# Changing a nanobody against CheD

The target is the bacterial probable chemoreceptor glutamine deamidase CheD: MKKISVVHVGQGEFMTGEGEDLVLTTVLGSCVSVCLFDPERKVGGMNHFLVPESRSGSLRESRSGVHAMELLINAIMKAGARREHLCAKIFGGSRMIDGGTDIGAMNSRFALQFIKNEGIRCAGVDVGGTLGRKIRFWPGTGKAQRKFLEDFVSTEAALLRTRQTTARPFPEVEFF

The starting binder is a 112-residue nanobody: EVQLVESGGGLVQAGGSLRLSCVASGITFRDSLNAWYRQPPGNERDWVATILDDITVYADSVKGRFTVSRDNAKNTLYLQMNSLEPEDTATYYCWDLDNGIWGQGTLVTVSS

Structure prediction before any mutation:
Amino acid sequence: MKKISVVHVGQGEFMTGEGEDLVLTTVLGSCVSVCLFDPERKVGGMNHFLVPESRSGSLRESRSGVHAMELLINAIMKAGARREHLCAKIFGGSRMIDGGTDIGAMNSRFALQFIKNEGIRCAGVDVGGTLGRKIRFWPGTGKAQRKFLEDFVSTEAALLRTRQTTARPFPEVEFF
Amino acid sequence: EVQLVESGGGLVQAGGSLRLSCVASGITFRDSLNAWYRQPPGNERDWVATILDDITVYADSVKGRFTVSRDNAKNTLYLQMNSLEPEDTATYYCWDLDNGIWGQGTLVTVSS
């Protein structure tokens, strides 16, 4: 009987793997996860990221999103994938907070634009709505499962409120 | 009231063409991310195509045969389906990301 390994991928992280006994999992609110796999080499990976709002409301540039995708692609390539074989499945991007900028939509748009611009084949898109998602991804086969989470708001919203209550004028001005 | 209504489905012979329409009311498609999905009989719903501004992405099974487009003045999403095959038989659904809503579907049957 094969032992199944389950590895969680948090915000700002990525993981690669192979074999049918490895499952990558993540929980998404407004963030997106791009799951990449090479069906011929049977290796893949998953990331979990968000795109900071650009100045003037533009999505013209996202260094954090590009960085997250480059890290994942490079890691999968080092694990034996070929770039021309890569297929993508994209998840997440929910509207978690009423009012203001729809961060989920911004993340979803970035991920789709990136995949298109890089010439990566897109095998699935499940983004948007108002519910959180739990994703399971099998990097060795490219199989993915999505479960909606009706009560997910507590974790992501709590993290946002905690950052705001630390008395920072802007979240990014207090980096180490 | 907010809704999406698909139309244009029907019975067509293999190799034929159909054009599906999805009319939005109560919302606007302008600048939204829209998609087509399909549910073959007895199977789960599959993604077909996505459009965001001038970006279009297609499932491999339909690439080169299907074209998604949008007319913002008519608030309508289209799916042009050419070179239809029996495996394209399904109920086709319209999706709008920004409002998180589905249409009710339109049935396409491709006979051999």

The site of interest on CheD includes a helix bearing S108, R109, L112 and K116, a strand from G124 to V127 with its flanking loops, and residues around L160. Numbering runs sequentially along each chain, with no antibody scheme. All structures and outcomes here are computed, and none has been checked by experiment. Each mutant is made from the best design so far, the incumbent, and compared with it.

## 1. D54T/D98V

The starting binder has no reliable pose, so the contacts of its D54 (CDR2) and D98 (CDR3) are unknown. How would it fare with D54T/D98V?

Likely worse. Removing two negative charges yields no dependable pose either, leaving no contacts to explain the decline.

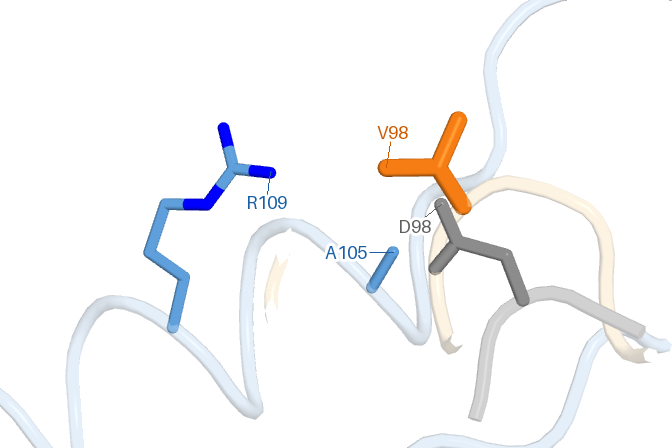
Binder change D98V is shown near target A105 and R109, with the old side chain gray, the new one orange and target residues blue. Only one of the repeated predictions is pictured each time, with dashes for its possible hydrogen bonds; only those that persist from model to model count as bonds in the text.

## 2. S32N/L52E/L97F

S32N/L52E/L97F alters one residue in each CDR, none with known contacts. How does it rate?

Harmful, most likely. The binder still cannot be placed with confidence, and no single change can be blamed. The starting design stays.

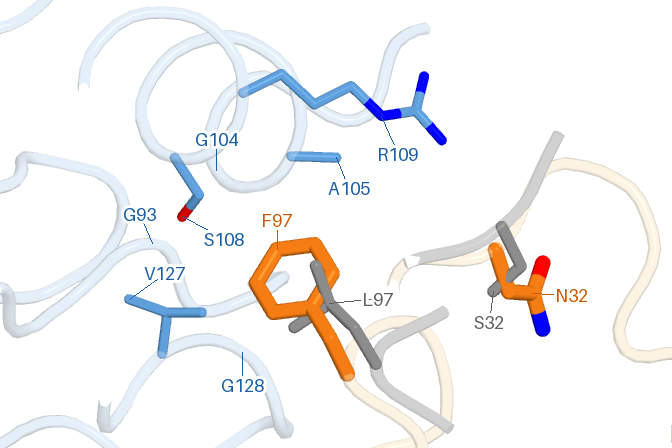
Binder changes L97F and S32N are shown with target A105, S108, R109 and V127.

## 3. L33I/D53E

Binder L33 (CDR1) and D53 (CDR2) also lack known partners. Is binding preserved in L33I/D53E?

Preserved and greatly improved, the prediction says, and this becomes the incumbent. A credible pose appears, with binder I33 against target V127 and binder E53 in a salt bridge with target R109. Glutamate's extra reach and isoleucine's branching near the backbone may both help, but their effects are not separated.

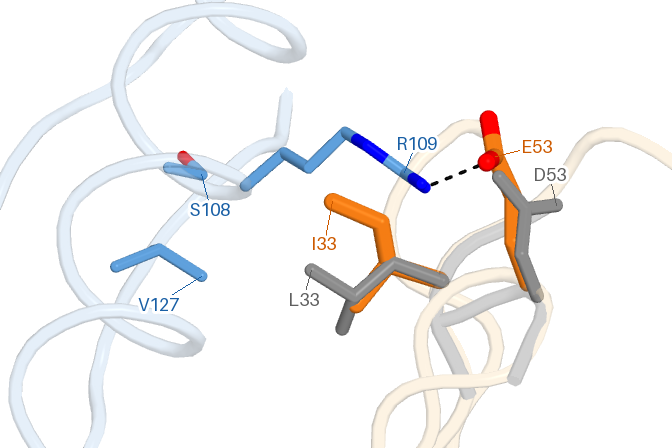
L33I and D53E are shown with target S108, R109 and V127, the old binder laid onto the new pose.

## 4. I33L/D54T

Binder I33 rests on target V127, and binder D54 forms a salt bridge with target R109. Does I33L/D54T send binding up, send it down or leave it flat?

Sharply down, as modelled. The pose shifts: L33 meets target L112, T54 has no stable partner, and binder E53 also loses its bridge to R109. New contacts, including binder I55 with target K116, do not compensate. Leucine may fit the strand poorly, though D54T could share the blame.

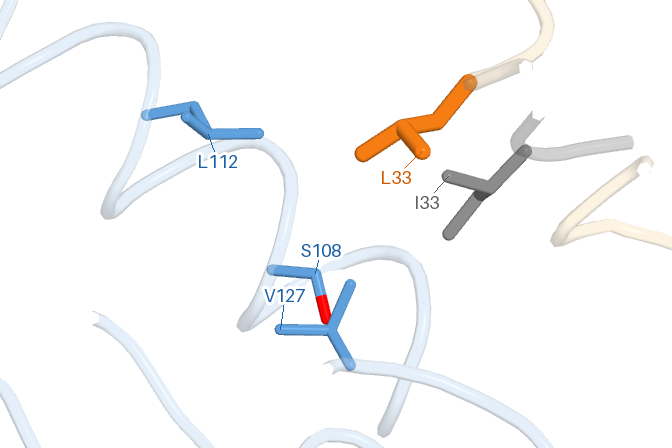
Binder change I33L is shown with target S108, L112 and V127.

## 5. I33L/E53D/T56E

Binder I33 and E53 engage target V127 and R109, while T56 in CDR2 hydrogen-bonds to target K116 through backbone and side chain. Does I33L/E53D/T56E damage binding?

It does; predicted binding suffers badly, and no reliable pose remains. This is the starting sequence plus T56E, so the two reversions could suffice to explain the loss.

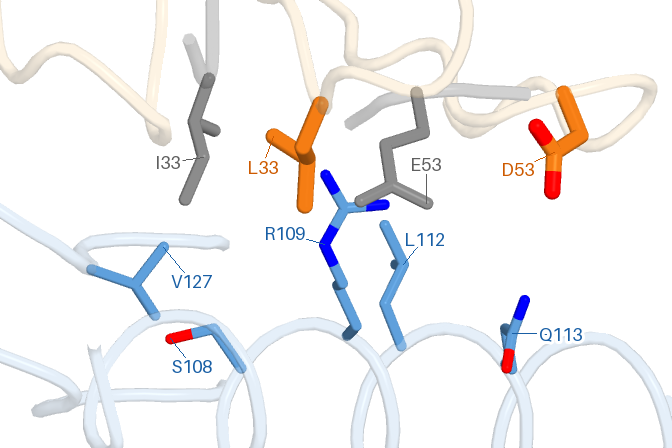
Binder changes I33L and E53D are shown with target R109, L112 and V127.

## 6. D54F/W95L

Binder D54 pairs with target R109, and binder W95 lies against target F170. How would D54F/W95L compare with the incumbent?

Likely on par, and the incumbent stays. L95 still reaches F170, while F54 makes no lasting contact. Unless the changes offset each other, neither the D54 salt bridge nor the tryptophan ring is essential, which casts more suspicion on I33L in mutant 4.

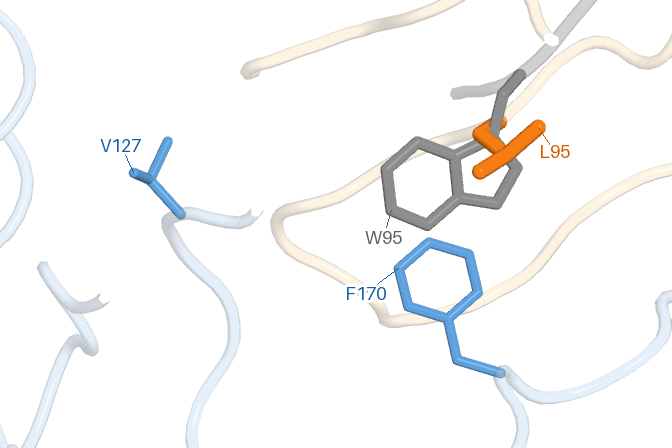
Binder change W95L is shown with target F170.

## 7. L97Q

L97 in the binder's CDR3 sits against target V127 and shares a backbone-to-backbone hydrogen bond with target G129. How does L97Q rate?

Probably harmful. In a shifted pose, Q97 contacts target V127 and G128 and hydrogen-bonds to S108, but the G129 bond is gone. In this background, the polar amide may draw the loop out of a better position.

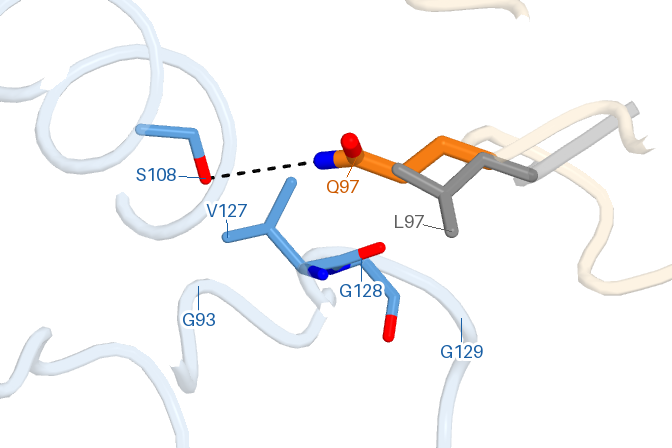
Binder change L97Q is shown with target S108, V127, G128 and G129.

## 8. R30S/L97Q/N99H

Binder R30 (CDR1) and N99 (CDR3) have no steady partners, whereas L97 engages target V127 and G129. Is binding preserved in R30S/L97Q/N99H?

No, it is predicted to fall greatly. Q97 hydrogen-bonds to target S108 and the G93 backbone, and contacts A105, V127 and G128. The pose shifts, parting binder E53 and I55 from target R109, and binder L52 from target S108. Losing this CDR2 grip plausibly outweighs the contacts gained.

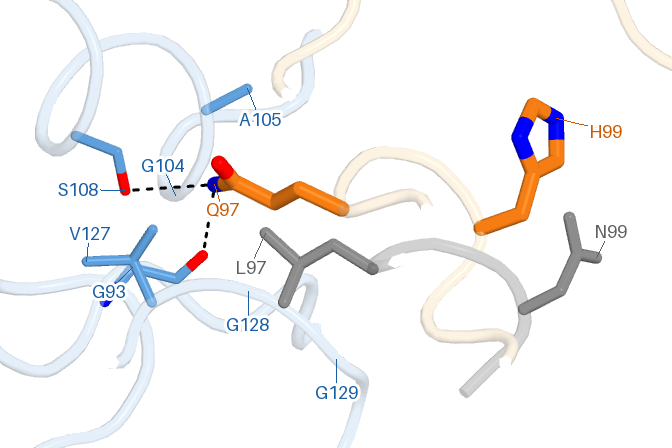
Binder changes L97Q and N99H are shown with target G93, A105, S108 and V127.

## 9. A59D

A59 in the binder's CDR2 just grazes target C122. With A59D, is binding up, down or flat?

Far down in the prediction, with no trustworthy pose. This single change suggests that a larger, charged side chain lacks room or access to water beside the target loop. Even a light contact can mark a restrictive position.

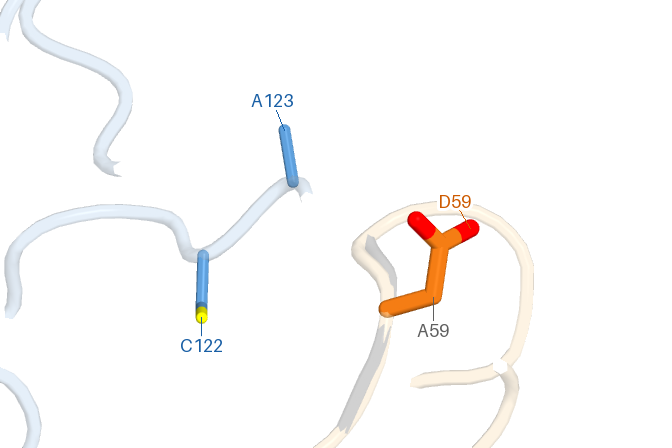
A59D is shown with target C122 and A123, the mutant laid onto the earlier design's pose.

## 10. D98N/N99H

Binder D98 brushes target T130, and binder N99 has no consistent contact. Does D98N/N99H damage binding?

It does; modelled binding suffers. N98 and H99 only skim target D102 and L160, respectively. Meanwhile binder L52, V57 and D60 lose their respective contacts with target S108, L112 and R121. These distant losses may explain the decline, though which change causes them is unclear.

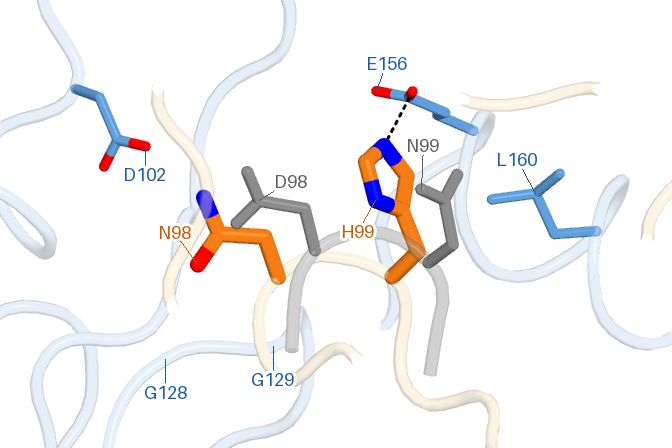
Binder changes D98N and N99H are shown with target D102, G129, E156 and L160.

## 11. N34L/L97Q/N99H

Binder N34 (CDR1) and N99 make no sustained target contact, while L97 holds target V127 and G129. How would N34L/L97Q/N99H fare?

Likely better, and all three changes enter the incumbent. Q97 lies against target V127 and G128, without the S108 bond seen in mutants 7 and 8. Neither L34 nor H99 has a steady partner, so the contacts do not explain the gain. L34 might support the loops from within, letting glutamine fit, but N34L is never tested alone.

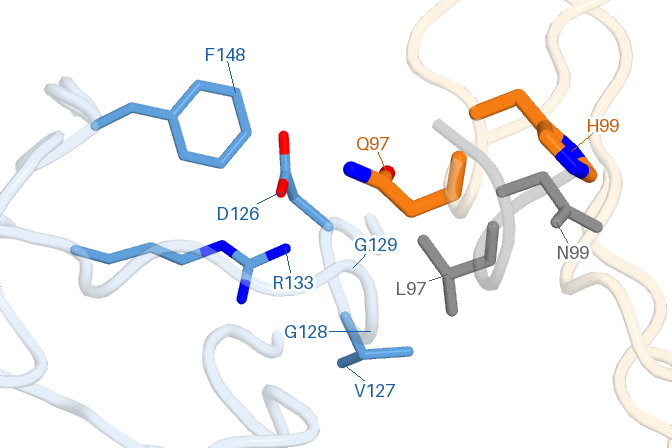
Binder changes L97Q and N99H are shown with target D126, V127, G128 and R133.

## 12. I55F

I55 in the binder's CDR2 nestles among R109, L112 and Q113 on the target helix. How does I55F rate?

Very harmful, most likely. The binder adopts a different pose, with F55 against target K116 and C122. The rigid aromatic ring is probably too bulky for the place isoleucine occupies.

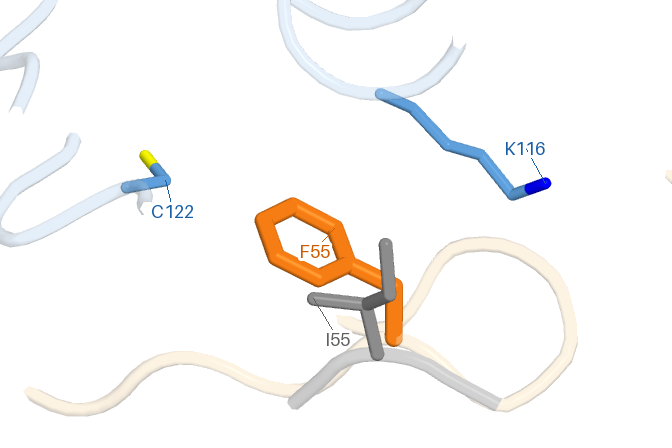
I55F is shown with target K116 and C122, the old binder laid onto the new pose.

## 13. T50D/T56Y/Y58W

In the binder's CDR2, T50 contacts target V125, the T56 backbone hydrogen-bonds to target K116, and Y58 lightly touches target C122. Does T50D/T56Y/Y58W preserve binding?

No, expected binding drops steeply, and the pose becomes uncertain. A carboxylate against nonpolar V125 is a plausible cause, but the added bulk at 56 and 58 could also matter.

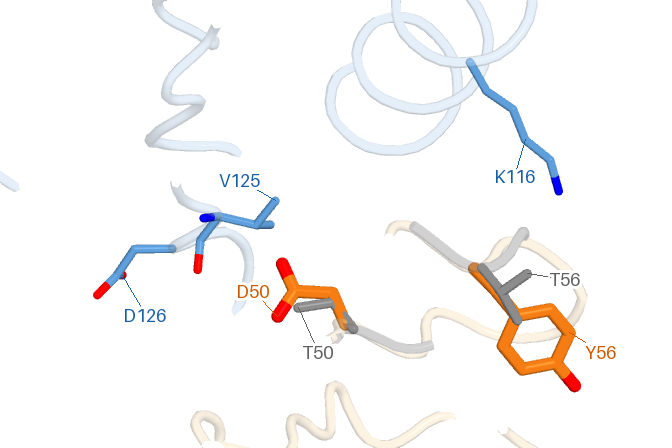
T50D and T56Y are shown with target K116, V125 and D126, the mutant laid onto the earlier design's pose.

## 14. I33R/I55T/D98T

Binder I33 meets target V127, I55 leans on the target helix, and D98 now hydrogen-bonds to the backbone of target G129. Is binding up, down or flat with I33R/I55T/D98T?

Down by a wide computed margin, with no convincing pose. Arginine brings a long, charged side chain to a nonpolar contact, and threonine at 55 offers less hydrophobic surface. Either could hurt, as could the change at 98.

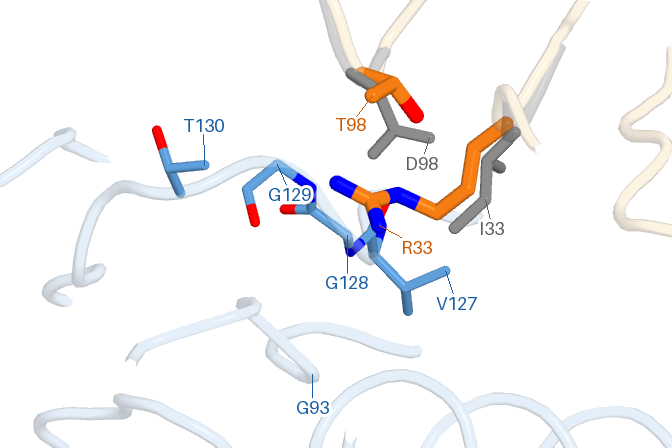
I33R and D98T are shown with target V127, G128, G129 and T130, the mutant laid onto the earlier design's pose.

## 15. I33V

Binder I33 presses against target V127. Does I33V, which removes one carbon, damage binding?

It doesn't; predicted binding improves, and the mutant becomes the incumbent. V33 only grazes target V127 and G128, and binder D98 loses its bond to target G129, so the contacts offer no clear explanation. Valine may keep the useful branching while easing a tight fit.

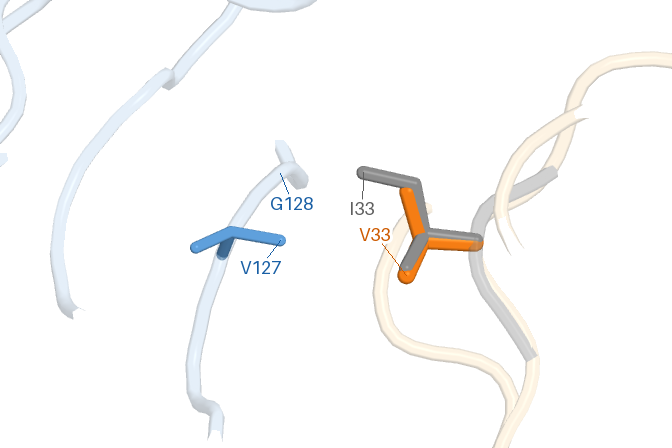
I33V is shown with target V127 and G128, the old binder laid onto the new pose.

## What CheD wants from a binder

The best design is mutant 15, which carries L33V/N34L/D53E/L97Q/N99H and has a confidently modelled interface, predicted to be far better than the start: EVQLVESGGGLVQAGGSLRLSCVASGITFRDSVLAWYRQPPGNERDWVATILEDITVYADSVKGRFTVSRDNAKNTLYLQMNSLEPEDTATYYCWDQDHGIWGQGTLVTVSS

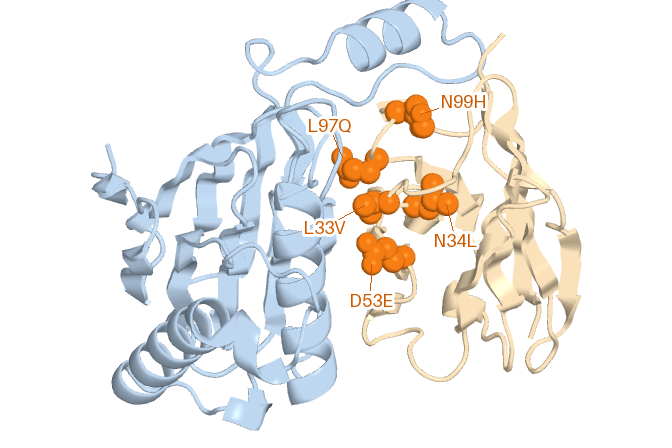
The whole final complex is shown with the target pale blue, the binder pale orange and side chains that differ from the start as orange spheres.

Along the target helix, the predictions favor a CDR2 with glutamate at 53 to pair with R109, and aliphatic side chains at 52, 55 and 57 to cover S108, R109 and L112. The backbone of binder T56 bonds to target K116.

Along the strand and its loops, binder W47 covers target C122 through V125, binder T50 meets V125, and binder D60 meets R121. Near target V127, the favored residue at binder position 33 is compact and branched at the beta carbon, with valine ahead of isoleucine. Binder Q97 covers target V127 and G128, but is favored only in the company of L34 and H99. Farther out, binder V2 and H99 contact target L160, and binder I101 contacts target Q164.

The predictions argue against aspartate at binder position 59 and phenylalanine at 55, and less certainly against charge at 33 or 50. They also disfavor gaining new hydrogen bonds at the cost of CDR2's hold on the target helix.